A minibinder for an HGG motif-containing thioesterase

The starting design is a 78-residue minibinder that lays its second and third helices, and the loop between them, across strands and loops of an HGG motif-containing thioesterase from Halobacteriales. All structures and binding effects here are computed, not measured.

Target sequence: MDPVELFNEMPFTRLLGIELTAAEDGHAEGRLHVTDDHTTNPETGVVHGGATFALADSVGDAAVVSLAGELVPTIDMRIDYLAPATTDVYAVADVLRDGGSLAVTEVELFDDSETHVATAHGVYKTDGASEANVWQGDAQTSGSESR

Starting binder: SELDRRIKEVNEMYERVRARAEKDPSLADLYEDFFRFSKAFNKYYENYKKGKKITEDIQGLFSRLFDKFMGRAREELQ

From binder helix 2, Lys39, Lys43 and Asn47 reach a polar region formed by target His27, Asp94 and Glu106. The binder's loop follows the target from Thr21 to Glu29, while helix 3 sets Ile58 against target Tyr90 and Val92, and its Leu61, Phe62 and Leu65 around target Phe110. Each mutant is made by swapping binder residues in the template, meaning the best design so far.

1. Ala40, in helix 2, only grazes target Phe110. Does Ala40Leu confer improved recognition of the target? Yes, predicted recognition improves, and this mutant becomes the template. Leucine rests against target Glu108, Phe110 and His116, probably filling space that alanine leaves empty. Nearby, binder Lys43 takes over from Lys39 in the salt bridge to target Glu106.

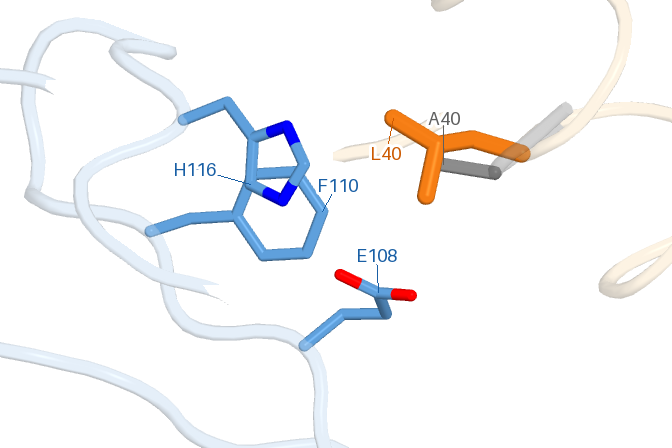
Ala40Leu, with the old side chain gray, the new one orange, and target Glu108, Phe110 and His116 blue. These views use one predicted model apiece and draw its polar contacts as dashes; only those that persist from model to model count as bonds in the text.

2. Phe62, in helix 3, lightly touches target Phe110. Suppose Phe62Ile were present: would this become a poorer binder? Yes, a far poorer one is predicted. No reliable bound arrangement emerges. So light a contact does not explain so large a loss, though the ring may also support the binder's own helix packing.

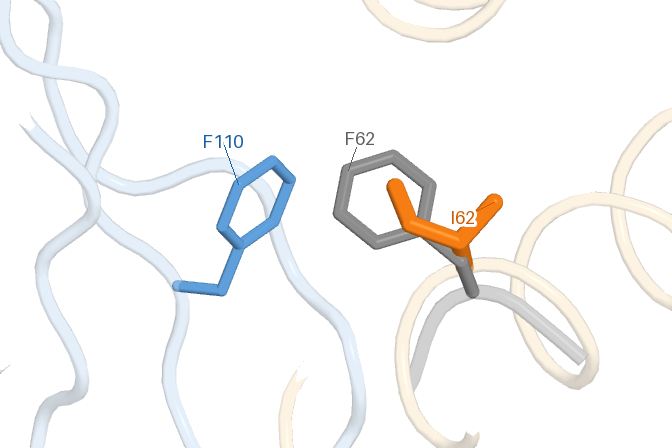
Phe62Ile beside target Phe110.

3. Lys43 meets target Asp94 and pairs with Glu106, Asn47 hydrogen-bonds to target His27 and Asp94, and Lys68 brushes target Ser113 and Glu114. Are Lys43Leu, Asn47Tyr and Lys68Phe together favourable or unfavourable for binding? Strongly unfavourable, by prediction. The mutant cannot be placed on the target with confidence, plausibly because greasier side chains leave polar target residues without partners.

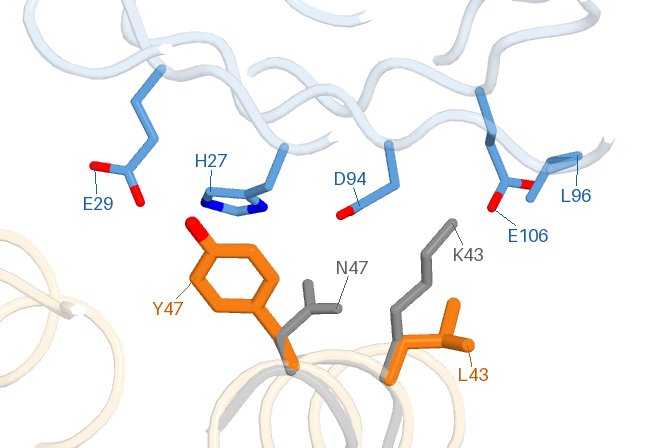
Lys43Leu and Asn47Tyr overlaid on the template's pose, near target His27, Asp94 and Glu106.

4. Leu40 sits against target Glu108, Phe110 and His116, Phe62 grazes target Phe110, and Arg64 forms a salt bridge with target Glu114. Following Leu40Glu, Phe62Ile and Arg64His, how does the binder compare with the template? It is predicted to bind far worse, with no convincing complex. Phe62Ile is already damaging alone, so any added cost of putting an acid beside target Glu108 remains a guess.

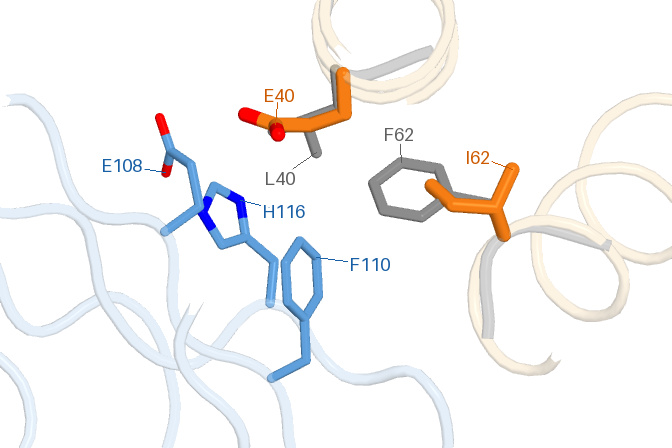
Leu40Glu and Phe62Ile overlaid on the template's pose, near target Glu108, Phe110 and His116.

5. Leu65, in helix 3, leans on target Glu114. Should we expect Leu65Tyr to boost binding? Yes, a boost is predicted, and the swap is kept. Tyrosine reaches target Phe110 as well as Glu114, and binder Ile58 regains an earlier contact with target Tyr90. The longer side chain seems to span this surface better.

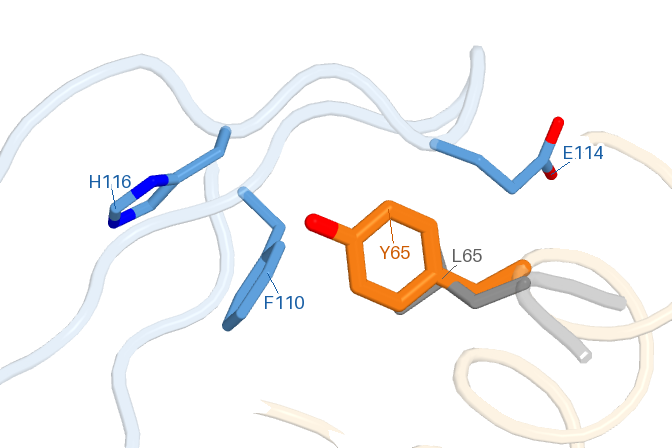
Leu65Tyr with target Phe110, Glu114 and His116.

6. Lys39 and Glu56 make no lasting contact with the target, while Tyr65 covers target Phe110 and Glu114. Assuming a mutant with Lys39Arg, Glu56Pro and Tyr65Arg were built, would it beat the template? Most likely yes, by prediction, and all three swaps carry forward. Arg65 keeps tyrosine's contacts and hydrogen-bonds to the backbone of target Glu114. Arg39 skims target Glu108, and Pro56 stays clear. The new bond and the added positive charge may suit this acidic surface, but no single swap can be credited.

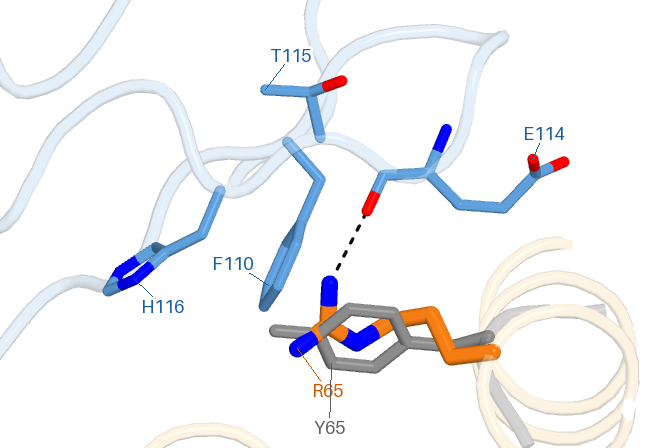
Tyr65Arg with target Phe110, Glu114, Thr115 and His116.

7. Arg36 brushes target Leu82 and His116, and Leu61 presses on target Phe110 and Glu114. Do Arg36Lys and Leu61Asn confer improved recognition? No, predicted recognition worsens sharply, and the binder finds no dependable position. Leu61Asn is the likelier cause, since it puts a short polar amide where a hydrocarbon meets an aromatic ring.

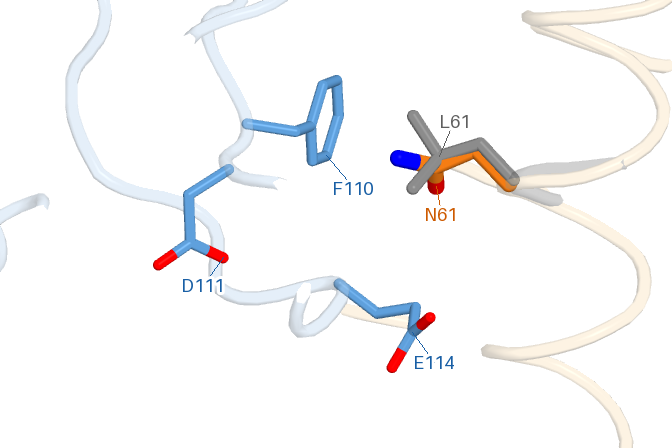
Leu61Asn overlaid on the template's pose, near target Phe110, Asp111 and Glu114.

8. Arg36 lies lightly against target Leu82 and His116, while Arg64 pairs with target Glu114 and Arg65 bonds to its backbone. Suppose Arg36Met, Arg64Ile and Arg65Leu were present: would this be a poorer binder? Yes, a much poorer one is expected. The modelled complex is unreliable, perhaps because these uncharged side chains give up both hydrogen bonding and attraction to the target's acidic loop.

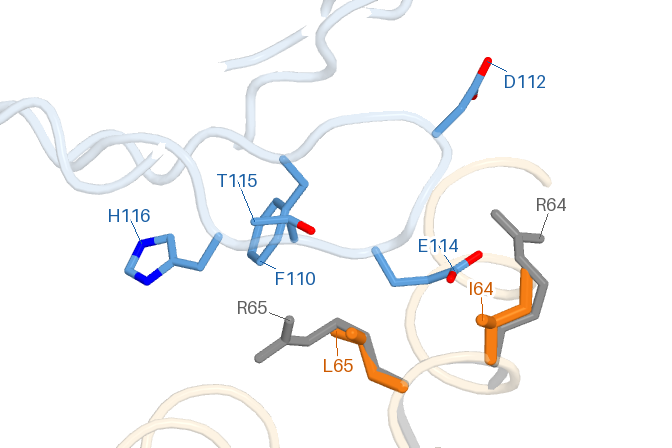
Arg64Ile and Arg65Leu overlaid on the template's pose, near target Phe110, Asp112 and Glu114.

9. Phe35, in helix 2, has no regular partner on the target, and Leu61 contacts target Phe110 and Glu114. Are Phe35Lys and Leu61Ile favourable or unfavourable? Favourable, as computed, and both join the template. Ile61 lies against target Tyr90 and Phe110, while Lys35 stays off the interface. Binder Lys53 gains contact with target Glu24 and a backbone hydrogen bond to target His27, and binder Arg64 trades its salt bridge for a bond to the backbone of target Asp112. The branched isoleucine may reseat the binder, though lysine's charge could also contribute.

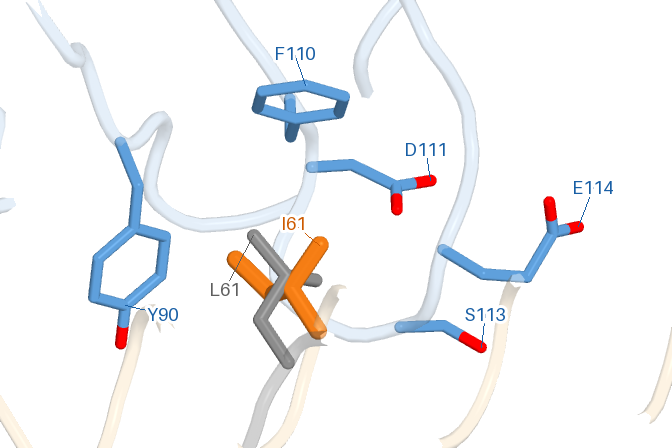
Leu61Ile with target Tyr90, Phe110 and Glu114.

10. Lys43 forms salt bridges with target Asp94 and Glu106, and Arg65 engages target Phe110 and Glu114. Following Lys43Arg and Arg65Lys, how does the binder compare with the template? It binds worse in the prediction. Yet Arg43 adds a salt bridge to target Glu108 and bonds to the backbone of target Val92 and Glu106, while Lys65 keeps arginine's contacts. The contacts do not explain the decline.

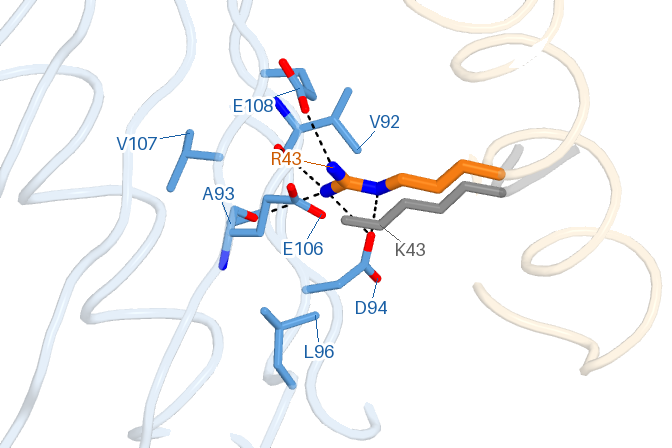
Lys43Arg with target Val92, Asp94, Glu106 and Glu108.

11. Ile54, in the loop, skims target His27 and Glu29, and Arg65 holds target Phe110 and Glu114. Should we expect Ile54Leu with Arg65Lys to boost binding? No, expect a steep decline. Both new residues keep the old contacts, but hydrogen bonds from binder Lys53 to target His27 and from binder Arg64 to target Ser113 disappear. Binder Asp57 now pairs with target Arg31, suggesting a shifted fit that either swap could cause.

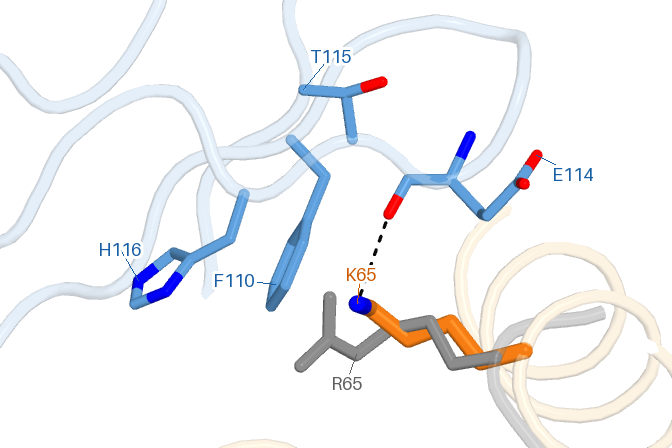
Arg65Lys with target Phe110, Glu114, Thr115 and His116.

12. Lys43 pairs with target Asp94 and Glu106, Ile58 rests on target Glu29 and Val92, and Phe62 on target Phe110. If a mutant with Lys43Glu, Ile58Asn and Phe62His were built, would it beat the template? Probably not; it is predicted to fall far short, with no trustworthy placement. Repulsion between acids and the loss of hydrophobic contact are both plausible reasons.

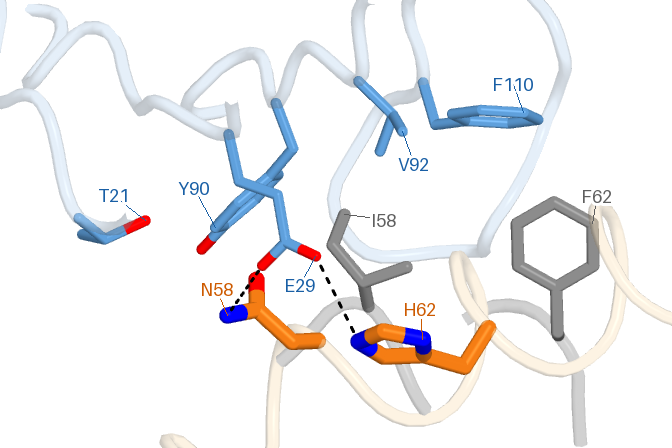
Ile58Asn and Phe62His with target Glu29, Val92 and Phe110.

13. Lys53 lies along target Ala22 and Glu24 and bonds through its backbone to target His27, while Ile54 grazes target His27 and Glu29. Do Lys53Asn and Ile54Asn improve recognition? No, computed recognition worsens. Asn54 keeps the light contacts, but Asn53 loses lysine's partners and merely brushes target Glu29. The shorter side chain may leave the loop less well seated.

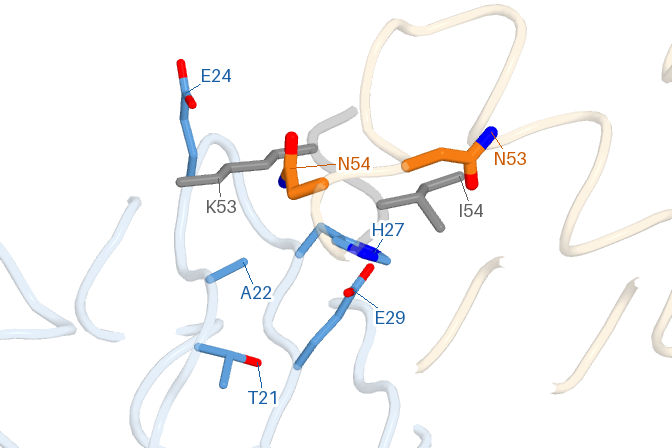
Lys53Asn and Ile54Asn with target Ala22, Glu24, His27 and Glu29.

14. Arg36 skims target Leu82 and His116, Thr55 touches target Thr21 and hydrogen-bonds to target Glu29, and Lys68 now pairs with target Glu114. Suppose Arg36Asn, Thr55Tyr and Lys68Tyr were present: would binding be poorer? Yes, far poorer by prediction, and no clear binding mode appears. Tyrosine is probably too bulky for threonine's close fit, and losing the Lys68 salt bridge may add to the cost.

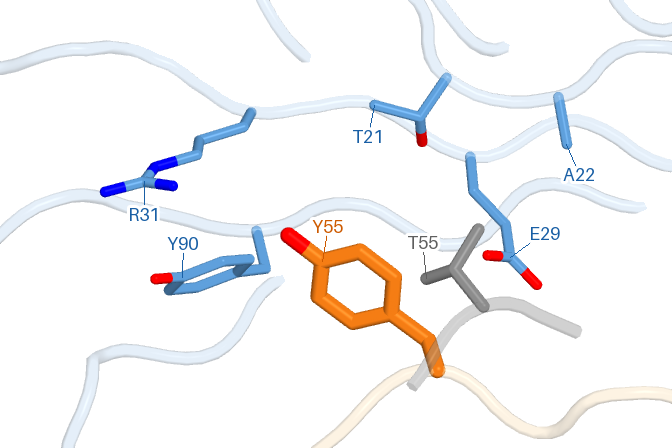
Thr55Tyr with target Thr21, Glu29, Arg31 and Tyr90.

15. Leu40 nestles among target Glu108, Phe110 and His116, Ile58 meets target Glu29 and Val92, and Arg64 bonds to the backbone of target Asp112 and Ser113. Are Leu40Phe, Ile58Met and Arg64His favourable or unfavourable? Very unfavourable, as modelled, leaving the binder's position uncertain. Phenylalanine may overfill leucine's space and histidine may lack arginine's reach, but the effects cannot be separated.

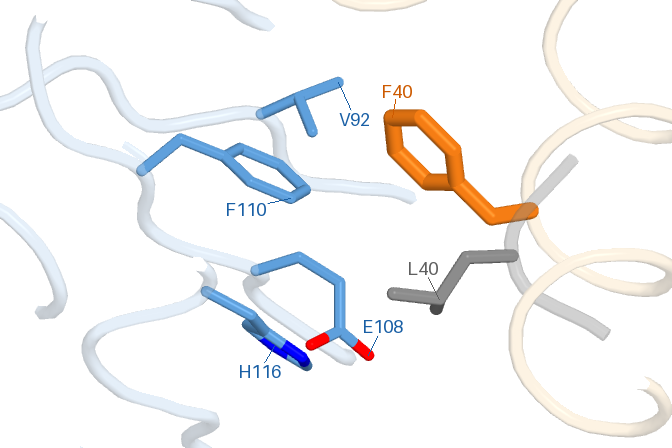
Leu40Phe with target Val92, Glu108, Phe110 and His116.

16. Leu40 and Phe62 both contact target Phe110, whereas Phe69 has no lasting target partner. Following Leu40His, Phe62Leu and Phe69Arg, how does the binder compare with the template? It is expected to bind much worse, and no credible complex results. The swaps may erode the hydrophobic cover over target Phe110, disturb the binder's own core, or both.

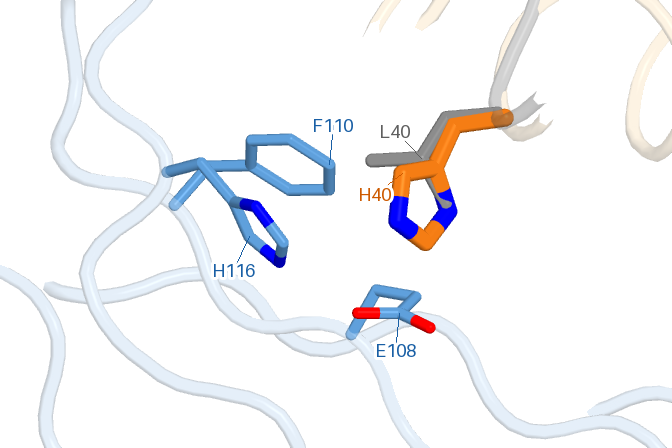
Leu40His overlaid on the template's pose, near target Glu108, Phe110 and His116.

17. Ile61 sits against target Tyr90 and Phe110. Should we expect Ile61Gln to boost binding? No, expect a large decline. Glutamine leaves both rings and hydrogen-bonds to the backbone of target Asp111, while binder Lys53 loses contact with target Ala22 and Glu24. The polar bond apparently cannot replace hydrophobic packing, which agrees with the mutant carrying Leu61Asn.

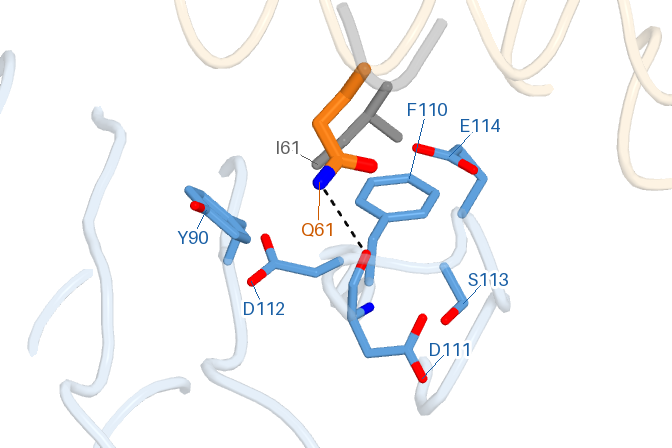
Ile61Gln with target Tyr90, Phe110 and Asp111.

The best design is mutant 9, which is predicted to bind far better than the starting design and differs from it by Phe35Lys, Lys39Arg, Ala40Leu, Glu56Pro, Leu61Ile and Leu65Arg.

Final binder: SELDRRIKEVNEMYERVRARAEKDPSLADLYEDFKRFSRLFNKYYENYKKGKKITPDIQGIFSRRFDKFMGRAREELQ

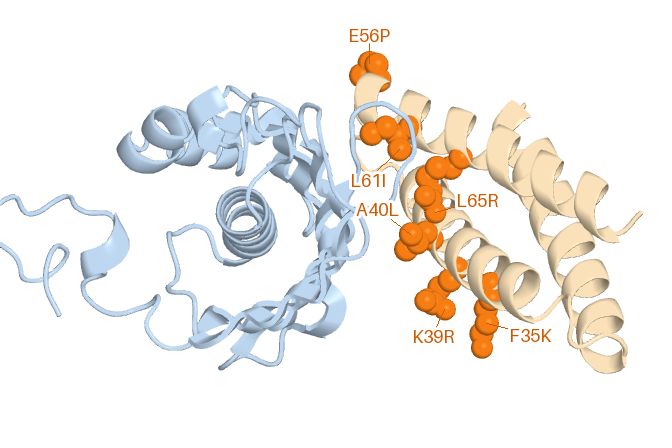
The final complex, with the target pale blue, the binder pale orange, and side chains that differ from the start as orange spheres.

The predictions favour a hydrophobic centre over target Tyr90, Val92 and Phe110, supplied by binder Leu40, Ile58, Ile61 and Phe62. Single swaps give the firmest guidance: leucine over alanine at 40, isoleucine over glutamine at 61, phenylalanine over isoleucine at 62, and tyrosine over leucine at 65, where the similarly long arginine also serves and adds a hydrogen bond.

Around that centre, they favour basic and polar partners for an acidic surface. Binder Lys43 and Asn47 face target Asp94 and its neighbours, while binder Arg64, Arg65 and Lys68 line the target loop from Asp112 to Glu114. In the binder's own loop, the long Lys52 and Lys53 and the compact Thr55 hold the target from Thr21 to Glu29.

The predictions disfavour polar residues in the centre, bulky rings at binder positions 40 and 55, and removal of the surrounding positive charges, although much of that evidence comes from combined swaps. Even conservative swaps can lower predicted binding, as both mutants with Lys65 show, and extra contacts do not guarantee a gain.